# Mutating a minibinder against Microbacterium shikimate kinase

The target is shikimate kinase from Microbacterium.

Target sequence: MTKTVIFTGPMGAGKSSIGRRVAKKIGASFTDTDSVIVARHGAIATIFAEHGEDEFRRIEREVVAEALAGGGVVALGGGAVLAAETRELMRDHLVIYLDVDDTTIASRIRGAKRPLLNEEDPIEAWKRITDARRPIYEDIADVRYDTSHGPIKAVVESAAEWAQERVGTKENDDER

Starting binder sequence: MDMEKIIKTVAGYPLDTAVEMLSGLTTEQVVEVVKGIKSERSQKLIILLSAKDNPAYSQEKLEKLLRSQ

The predicted pose of the binder on its target:
Amino acid sequence: MTKTVIFTGPMGAGKSSIGRRVAKKIGASFTDTDSVIVARHGAIATIFAEHGEDEFRRIEREVVAEALAGGGVVALGGGAVLAAETRELMRDHLVIYLDVDDTTIASRIRGAKRPLLNEEDPIEAWKRITDARRPIYEDIADVRYDTSHGPIKAVVESAAEWAQERVGTKENDDER
Amino acid sequence: MDMEKIIKTVAGYPLDTAVEMLSGLTTEQVVEVVKGIKSERSQKLIILLSAKDNPAYSQEKLEKLLRSQ
Repeated sequence: MTKTVIFTGPMGAGKSSIGRRVAKKIGASFTDTDSVIVARHGAIATIFAEHGEDEFRRIEREVVAEALAGGGVVALGGGAVLAAETRELMRDHLVIYLDVDDTTIASRIRGAKRPLLNEEDPIEAWKRITDARRPIYEDIADVRYDTSHGPIKAVVESAAEWAQERVGTKENDDER
Repeated sequence: MDMEKIIKTVAGYPLDTAVEMLSGLTTEQVVEVVKGIKSERSQKLIILLSAKDNPAYSQEKLEKLLRSQ
């Protein structure tokens, strides 16, 4: 069985854009799990409003499990990695962790108005979320690429080469 | 789609969940949500959304909203 190539990492790391380009480069399908949820079940905010978070997380786990089984390249939606069941499935596949630092995120959003009485950096929310999740990304990753400072093309090329070398050669570990 | 209910729902969840909930909304709908919630919280949501590399959102419209606040 050909392994699925999974992109994970913080908001702004380029999971969907880089994942799509890698999929094209290696001749594989590309799936964004949040897009699948939206296509099948409607806007995620509506699912929450009508059915609650538990139902959304059940749907999310189901869609992710199907996407991982289907092969190709998969970009995981935001909170998908937080489910232990999902992480266990990911261990059977190739996990690419795309990382990005707070200074790169900050430069992307320069010009945003700040609350007049609030000294909190607007990036602090992103940093808090990302720092809390980083141990999970690091634990499940097979390889890590930093998207902060280099050209995205170089990351795409490296990730595609890494994935292409591993997708076909690891399928039958016990076959000789 | 009941935008008033969606605004109330988004306002009631932690920021990381709230950002995820906005997936599948058009940029116009995201602007409507942002305008319907408290200024401090809406700015954090816009920033987190601006960090996403999602072609479904118009960066120009989100940036325009941020500048108008």

All structures and binding outcomes here are computed predictions, and none comes from an experiment.

1. The first mutant combines E20K, M21L, L48S and P55E in the binder. E20 forms a salt bridge with target R57, M21 lies against target A45 and F48, L48 meets target M11 and W126, and P55 grazes target R20. Honestly, this mutant looks like a large step backward in predicted binding. It cannot be placed reliably on the target. Reversing a charge and removing a hydrophobic side chain are both plausible causes. The starting design remains the baseline.

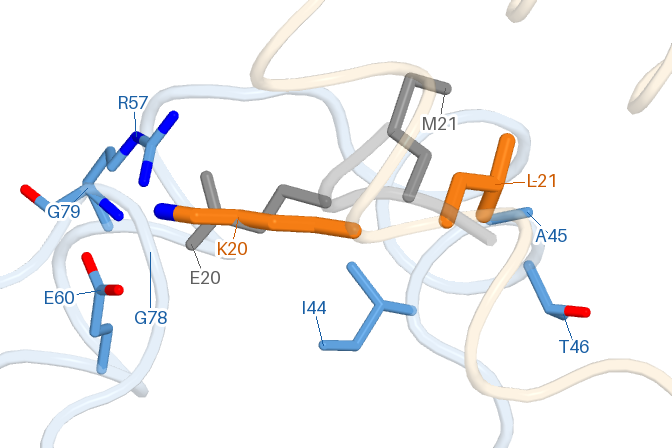
E20K and M21L, overlaid on the earlier pose near target A45, R57 and E60, with old side chains gray, new ones orange and target residues blue. Throughout, dashed lines are the polar contacts of just the one model drawn; a bond that most other predictions lack is treated as absent in the text.

2. I37Y and S42T alter a binder loop and helix 4, where neither old residue keeps steady contact with the target. Our model estimates that the pair boosts binding greatly. The new residues make no steady contact either, but the binder shifts: E20 gains target G78 and L48 gains target A125, while V19 leaves target M11. The effect is presumably indirect, perhaps through the binder's own packing. Both mutations enter the baseline.

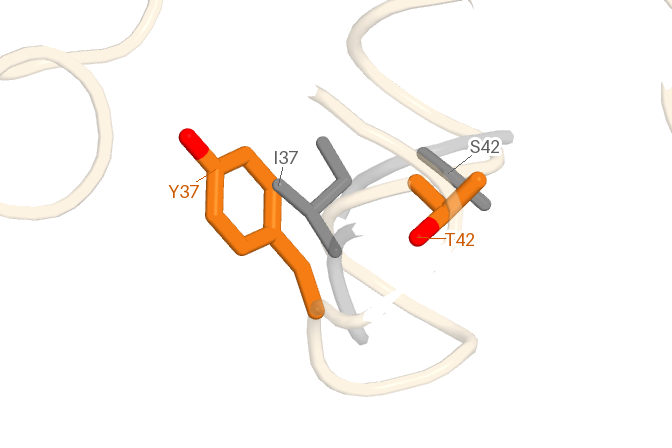
S42T and I37Y, with no target residue near enough to show.

3. In binder helix 4, I47 touches target I109 and P122, while A51 touches target I109 and shares a backbone hydrogen bond with target G12. Consider I47W with A51V, which together tend to leave predicted binding alone. The binder moves, and neither new residue holds a target contact, suggesting that the old contacts are dispensable in this setting. The baseline is unchanged.

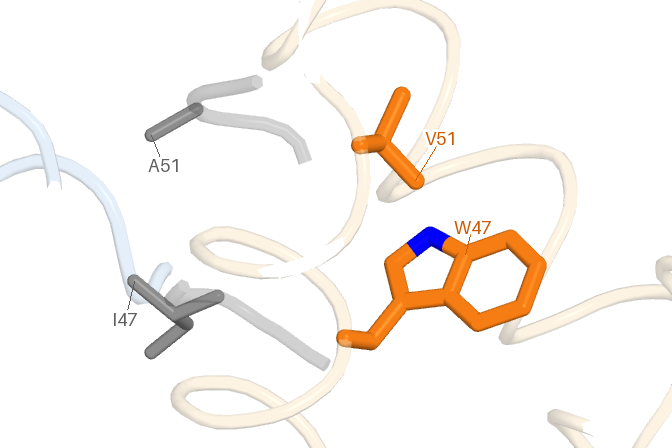
I47W and A51V, with the old binder overlaid on the new pose and no target residue in range.

4. Next come K5F and Q43E. Binder K5 rests on target A49 and hydrogen-bonds to its backbone, whereas Q43 has no steady partner. Assessed against the target, the mutant is predicted to bind far less strongly than the baseline and is dropped. F5 still touches target A49, but a phenyl ring cannot donate the hydrogen bond. That loss may matter, as may the added negative charge at binder position 43.

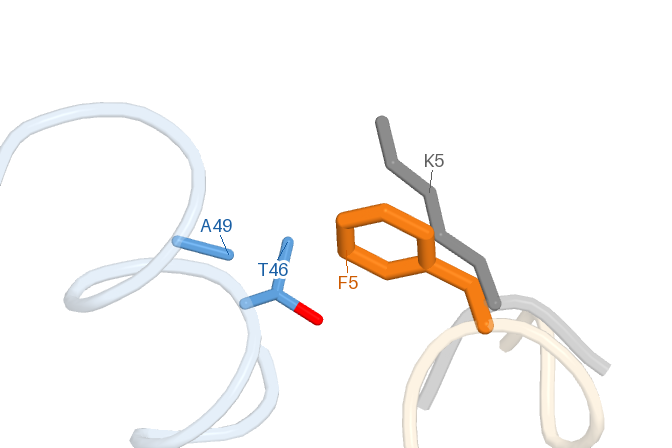
K5F beside target T46 and A49, with the old binder overlaid on the new pose.

5. Binder T9 sits against target F48 and A49, and M21 against target A45 and F48. If T9F and M21W are introduced, the predicted verdict is severe impairment. W21 keeps the methionine's contacts and adds target I44, but F9 loses target F48, and binder Y13 loses both F48 and E53 of the target. The larger rings probably push the binder out of register with this patch. The baseline stands.

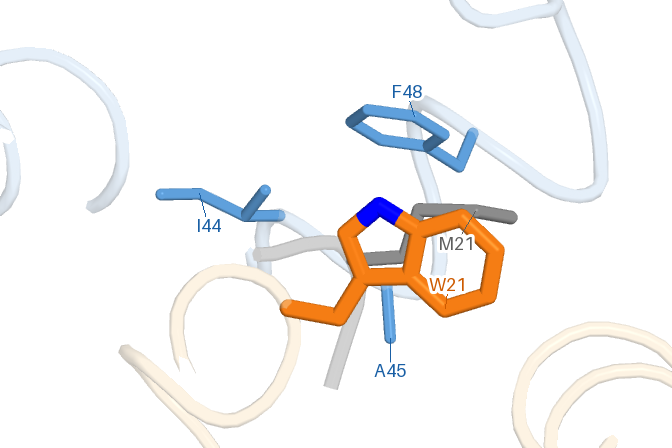
M21W with target I44, A45 and F48.

6. This mutant carries I6F, E20Y, D53L and E63A. Binder I6 touches target A45 and T46, E20 pairs with target R57, D53 hydrogen-bonds to target S17, and E63 has no steady partner. The computed verdict is a greatly impaired binder, which is not kept. F6 retains its neighbours, but Y20 moves toward target M11, D34 and G77, and L53 only skims the surface. Losing the salt bridge and the serine hydrogen bond together may explain the decline.

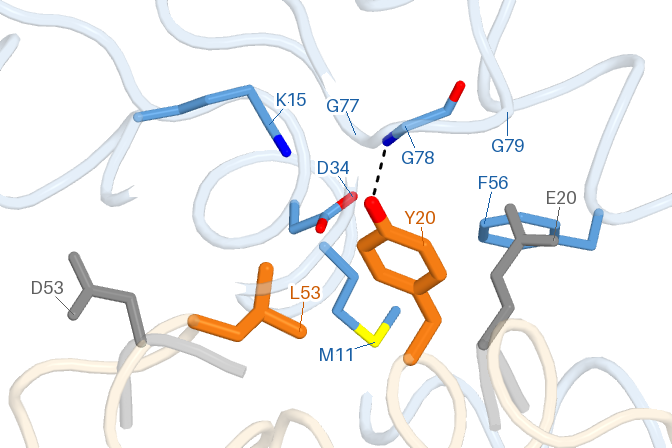
E20Y and D53L, with target residues including M11, K15, D34 and G78.

7. Now take Y13N, T17A, A51R and D53S. Binder Y13 and T17 both contact target F48, while A51 and D53 hydrogen-bond to target G12 and S17, respectively. Frankly, the prediction looks like a major setback. The binder is displaced, with N13 at target D146, A17 at target Y145, and R51 and S53 out of steady contact. Shrinking two side chains around target F48 may remove an anchor. The baseline stays.

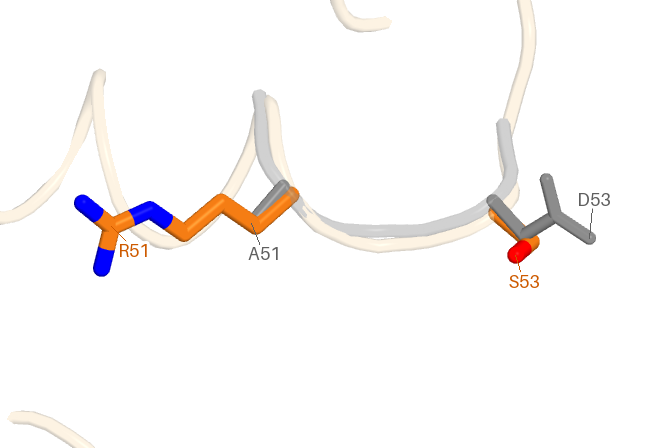
D53S and A51R, with the old binder overlaid on the new pose and no target residue nearby.

8. T9Y and S23W enlarge two binder residues: T9, which contacts target F48 and A49, and S23, which brushes target V38 and I44. Our model estimates that binding diminishes sharply, so neither is kept. Y9 holds the same partners, and W23 settles against target D34 and I44, but binder L48 loses target A125 and I129. Bulk on one side may loosen the other, although the contacts do not clearly explain so large a drop.

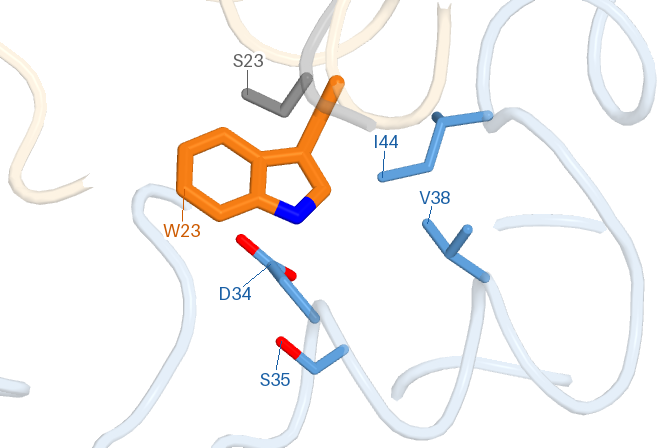
S23W with target D34, S35, V38 and I44.

9. Binder Y13 lies against target F48 and E53, while E20 pairs with target R57 but also sits near the target's acidic D34 and E60. Consider Y13F with E20D, which together tend to improve predicted binding. F13 keeps both neighbours. The shorter D20 gives up the salt bridge but escapes target E60, and binder S23 regains a backbone hydrogen bond to target I44. Reduced repulsion is a plausible reason, though neither mutation is tested alone. Both join the baseline.

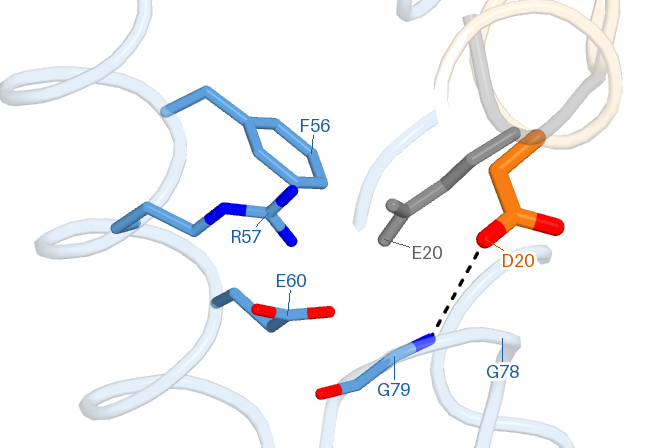
E20D with target F56, R57, E60, G78 and G79.

10. The next mutant combines M1I, K5Y, S23A and Q43E. Binder M1 lightly touches target A43 and T46, K5 and S23 hydrogen-bond to the backbone of target A49 and I44, respectively, and Q43 now meets target P122. Its modelled binding is far weaker than the baseline's, and it is discarded. No dependable pose emerges, so contacts offer no explanation. As in mutant 4, losing K5 coincides with gaining E43, and their effects cannot be separated.

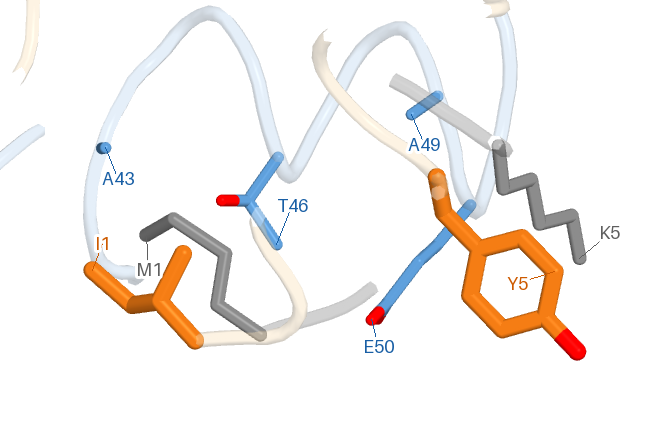
K5Y and M1I with target A43, T46, A49 and E50.

11. Binder V10 just reaches target A45, and A51 shares a backbone hydrogen bond with target G12. If V10W and A51Q are introduced, the expected result is heavy impairment. Neither new residue finds a steady partner, and in the shifted pose K5 loses its bond to target A49 and T9 leaves target F48. Since mutant 3 loses the A51 contact without a net cost, disturbance of helix 1 by tryptophan is a reasonable suspect. The baseline holds.

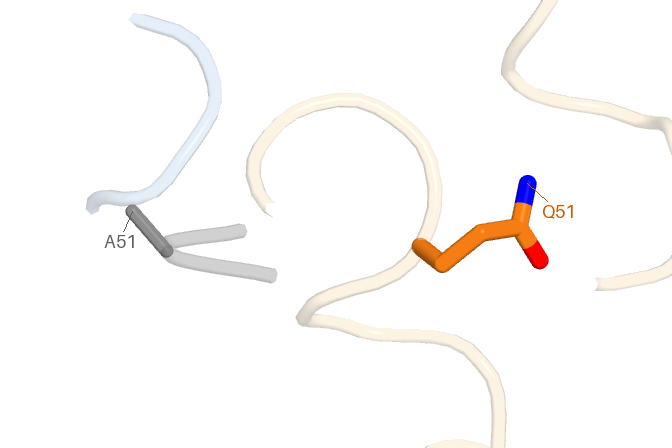
A51Q, with the old binder overlaid on the new pose and no target residue close enough to draw.

12. Here the mutations are F13Y, D20Q, S39N and P55D. Binder F13 touches target F48 and E53, D20 sits near the like charge of target D34, and S39 and P55 have no steady partners. The predicted verdict is an improved binder. In a shifted pose, Y13 keeps the same neighbours, Q20 hydrogen-bonds to target D34, R57 and E60, N39 meets target P115, and D55 forms a salt bridge with target R20. A neutral amide both donates and accepts hydrogen bonds, so Q20 likely suits its mixed-charge surroundings, though the credit cannot be divided. All four enter the baseline.

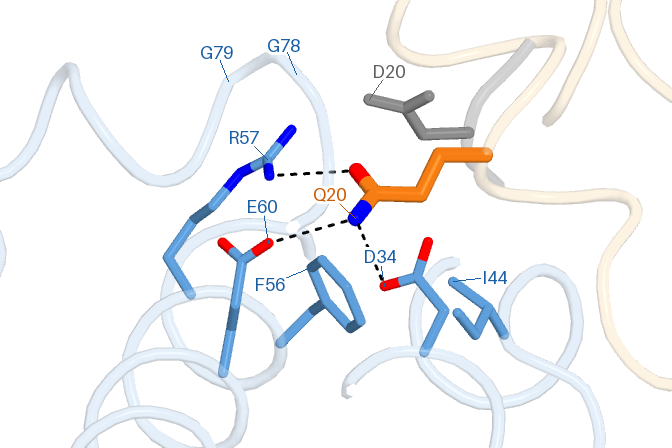
D20Q with target residues including D34, F56, R57 and E60.

13. This mutant has V19L, K52R, D55G and Q59N. Binder V19 touches target M11, K52 lies on target G12 near R108, D55 pairs with target R20, and Q59 bonds to the backbone of target R108. Honestly, it looks like a step backward in the prediction, and the baseline is retained. L19 still meets target M11, and R52 adds hydrogen bonds to target G12, S17 and T147, but G55 and N59 lose their partners. Those losses, perhaps with glycine's flexibility, seem to outweigh the gains.

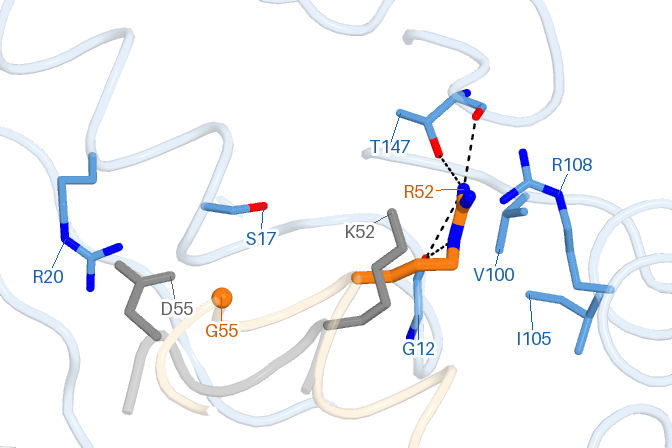
K52R and D55G with target residues including G12, S17, R20, R108 and T147.

14. K5Y, L15R, G24P and L48Q come together. Binder K5 bonds to target A49, L15 rests on target M11 and W126, G24 grazes target V38 and A43, and L48 now lies against target I105, R108 and I109. Our model estimates that binding falls steeply, and it finds no reliable placement. Putting polar side chains into two largely hydrophobic contacts is a likely cause, though the lost lysine or the rigid proline could contribute. None is carried forward.

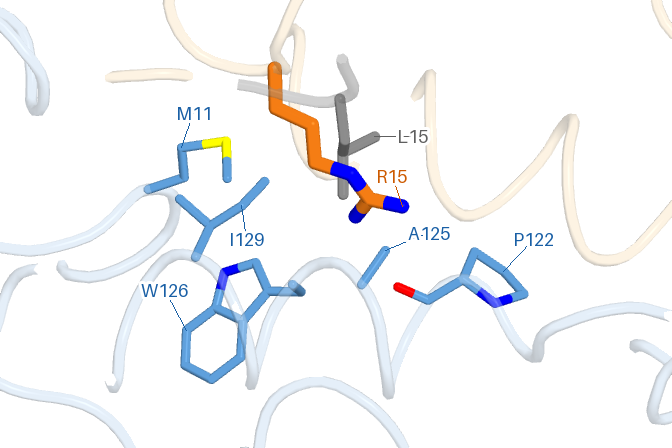
L15R overlaid on the earlier pose, near target M11, P122, A125, W126 and I129.

15. Binder K5 bonds to target A49, Y13 contacts target F48 and E53, G24 skims target V38, and R41 forms a salt bridge with target D121. Consider K5D, Y13H, G24L and R41Y, which together tend to worsen predicted binding greatly. D5 loses contact, and H13 keeps only target F48. L24 meets target S35 and V38, and Y41 spreads over the target loop around K113 without the salt bridge. Extra packing apparently fails to replace the lost polar interactions. The baseline is unchanged.

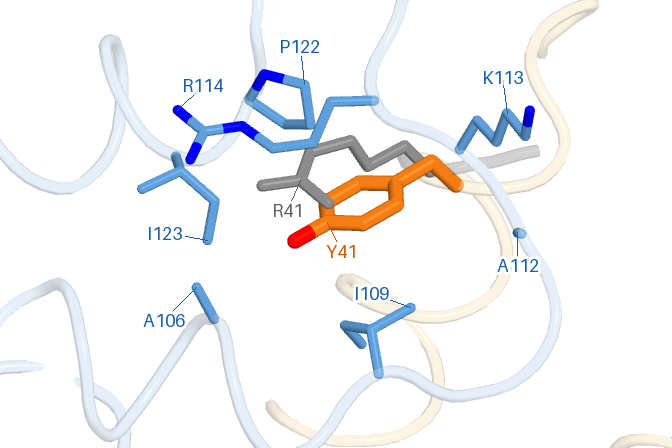
R41Y with target residues including I109, A112, K113, R114 and P122.

16. Now take K5R, S23D, G24D and D55G. Binder K5 and S23 bond to the backbone of target A49 and I44, respectively, G24 brushes target V38 and A43, and D55 pairs with target R20. This mutant is predicted to bind far less strongly than the baseline and is set aside. R5 preserves the hydrogen bond and D24 rests on target V38 and A43, but D23 approaches the acidic target D34, and G55 loses the salt bridge. New repulsion combined with lost attraction is the likely reason.

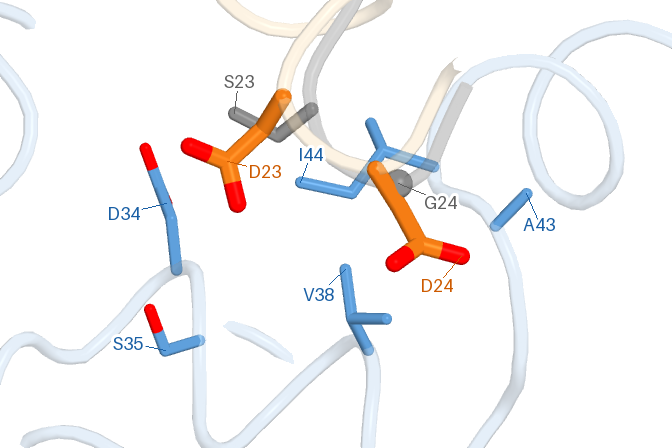
S23D and G24D with target D34, S35, V38, A43 and I44.

The best design overall is mutant 12, predicted to bind far better than the start, with a confidently modelled interface. It carries E20Q, I37Y, S39N, S42T and P55D.

Final binder sequence: MDMEKIIKTVAGYPLDTAVQMLSGLTTEQVVEVVKGYKNERTQKLIILLSAKDNDAYSQEKLEKLLRSQ

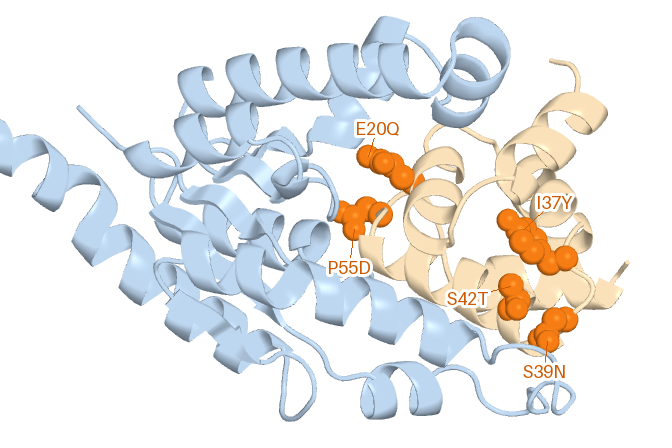
The final complex, with the target pale blue, the binder pale orange and side chains that differ from the start as orange spheres.

What does this target want from a binder? The predictions favor modest side chains at binder T9 and T17, a flexible M21 and an aromatic ring at position 13 around target F48, with K5 donating a hydrogen bond to target A49. They favor hydrophobic L15, V19 and L49 at the target's M11 and W126 patch, and L48 against target I105 and I109. Among polar contacts, they favor an amide at binder position 20 facing target D34, R57 and E60, a positive R41 opposite target D121, and an acid at position 55 opposite target R20. Binder Y37 and T42 are favored as a pair, with T42 ultimately touching target P122.

The predictions disfavor mutants with large rings at binder positions 9, 10, 21 or 23, polar replacements for L15 or L48, an acid at position 23, or glycine at position 55. Because every mutant changes several residues, these preferences remain inferences from combinations.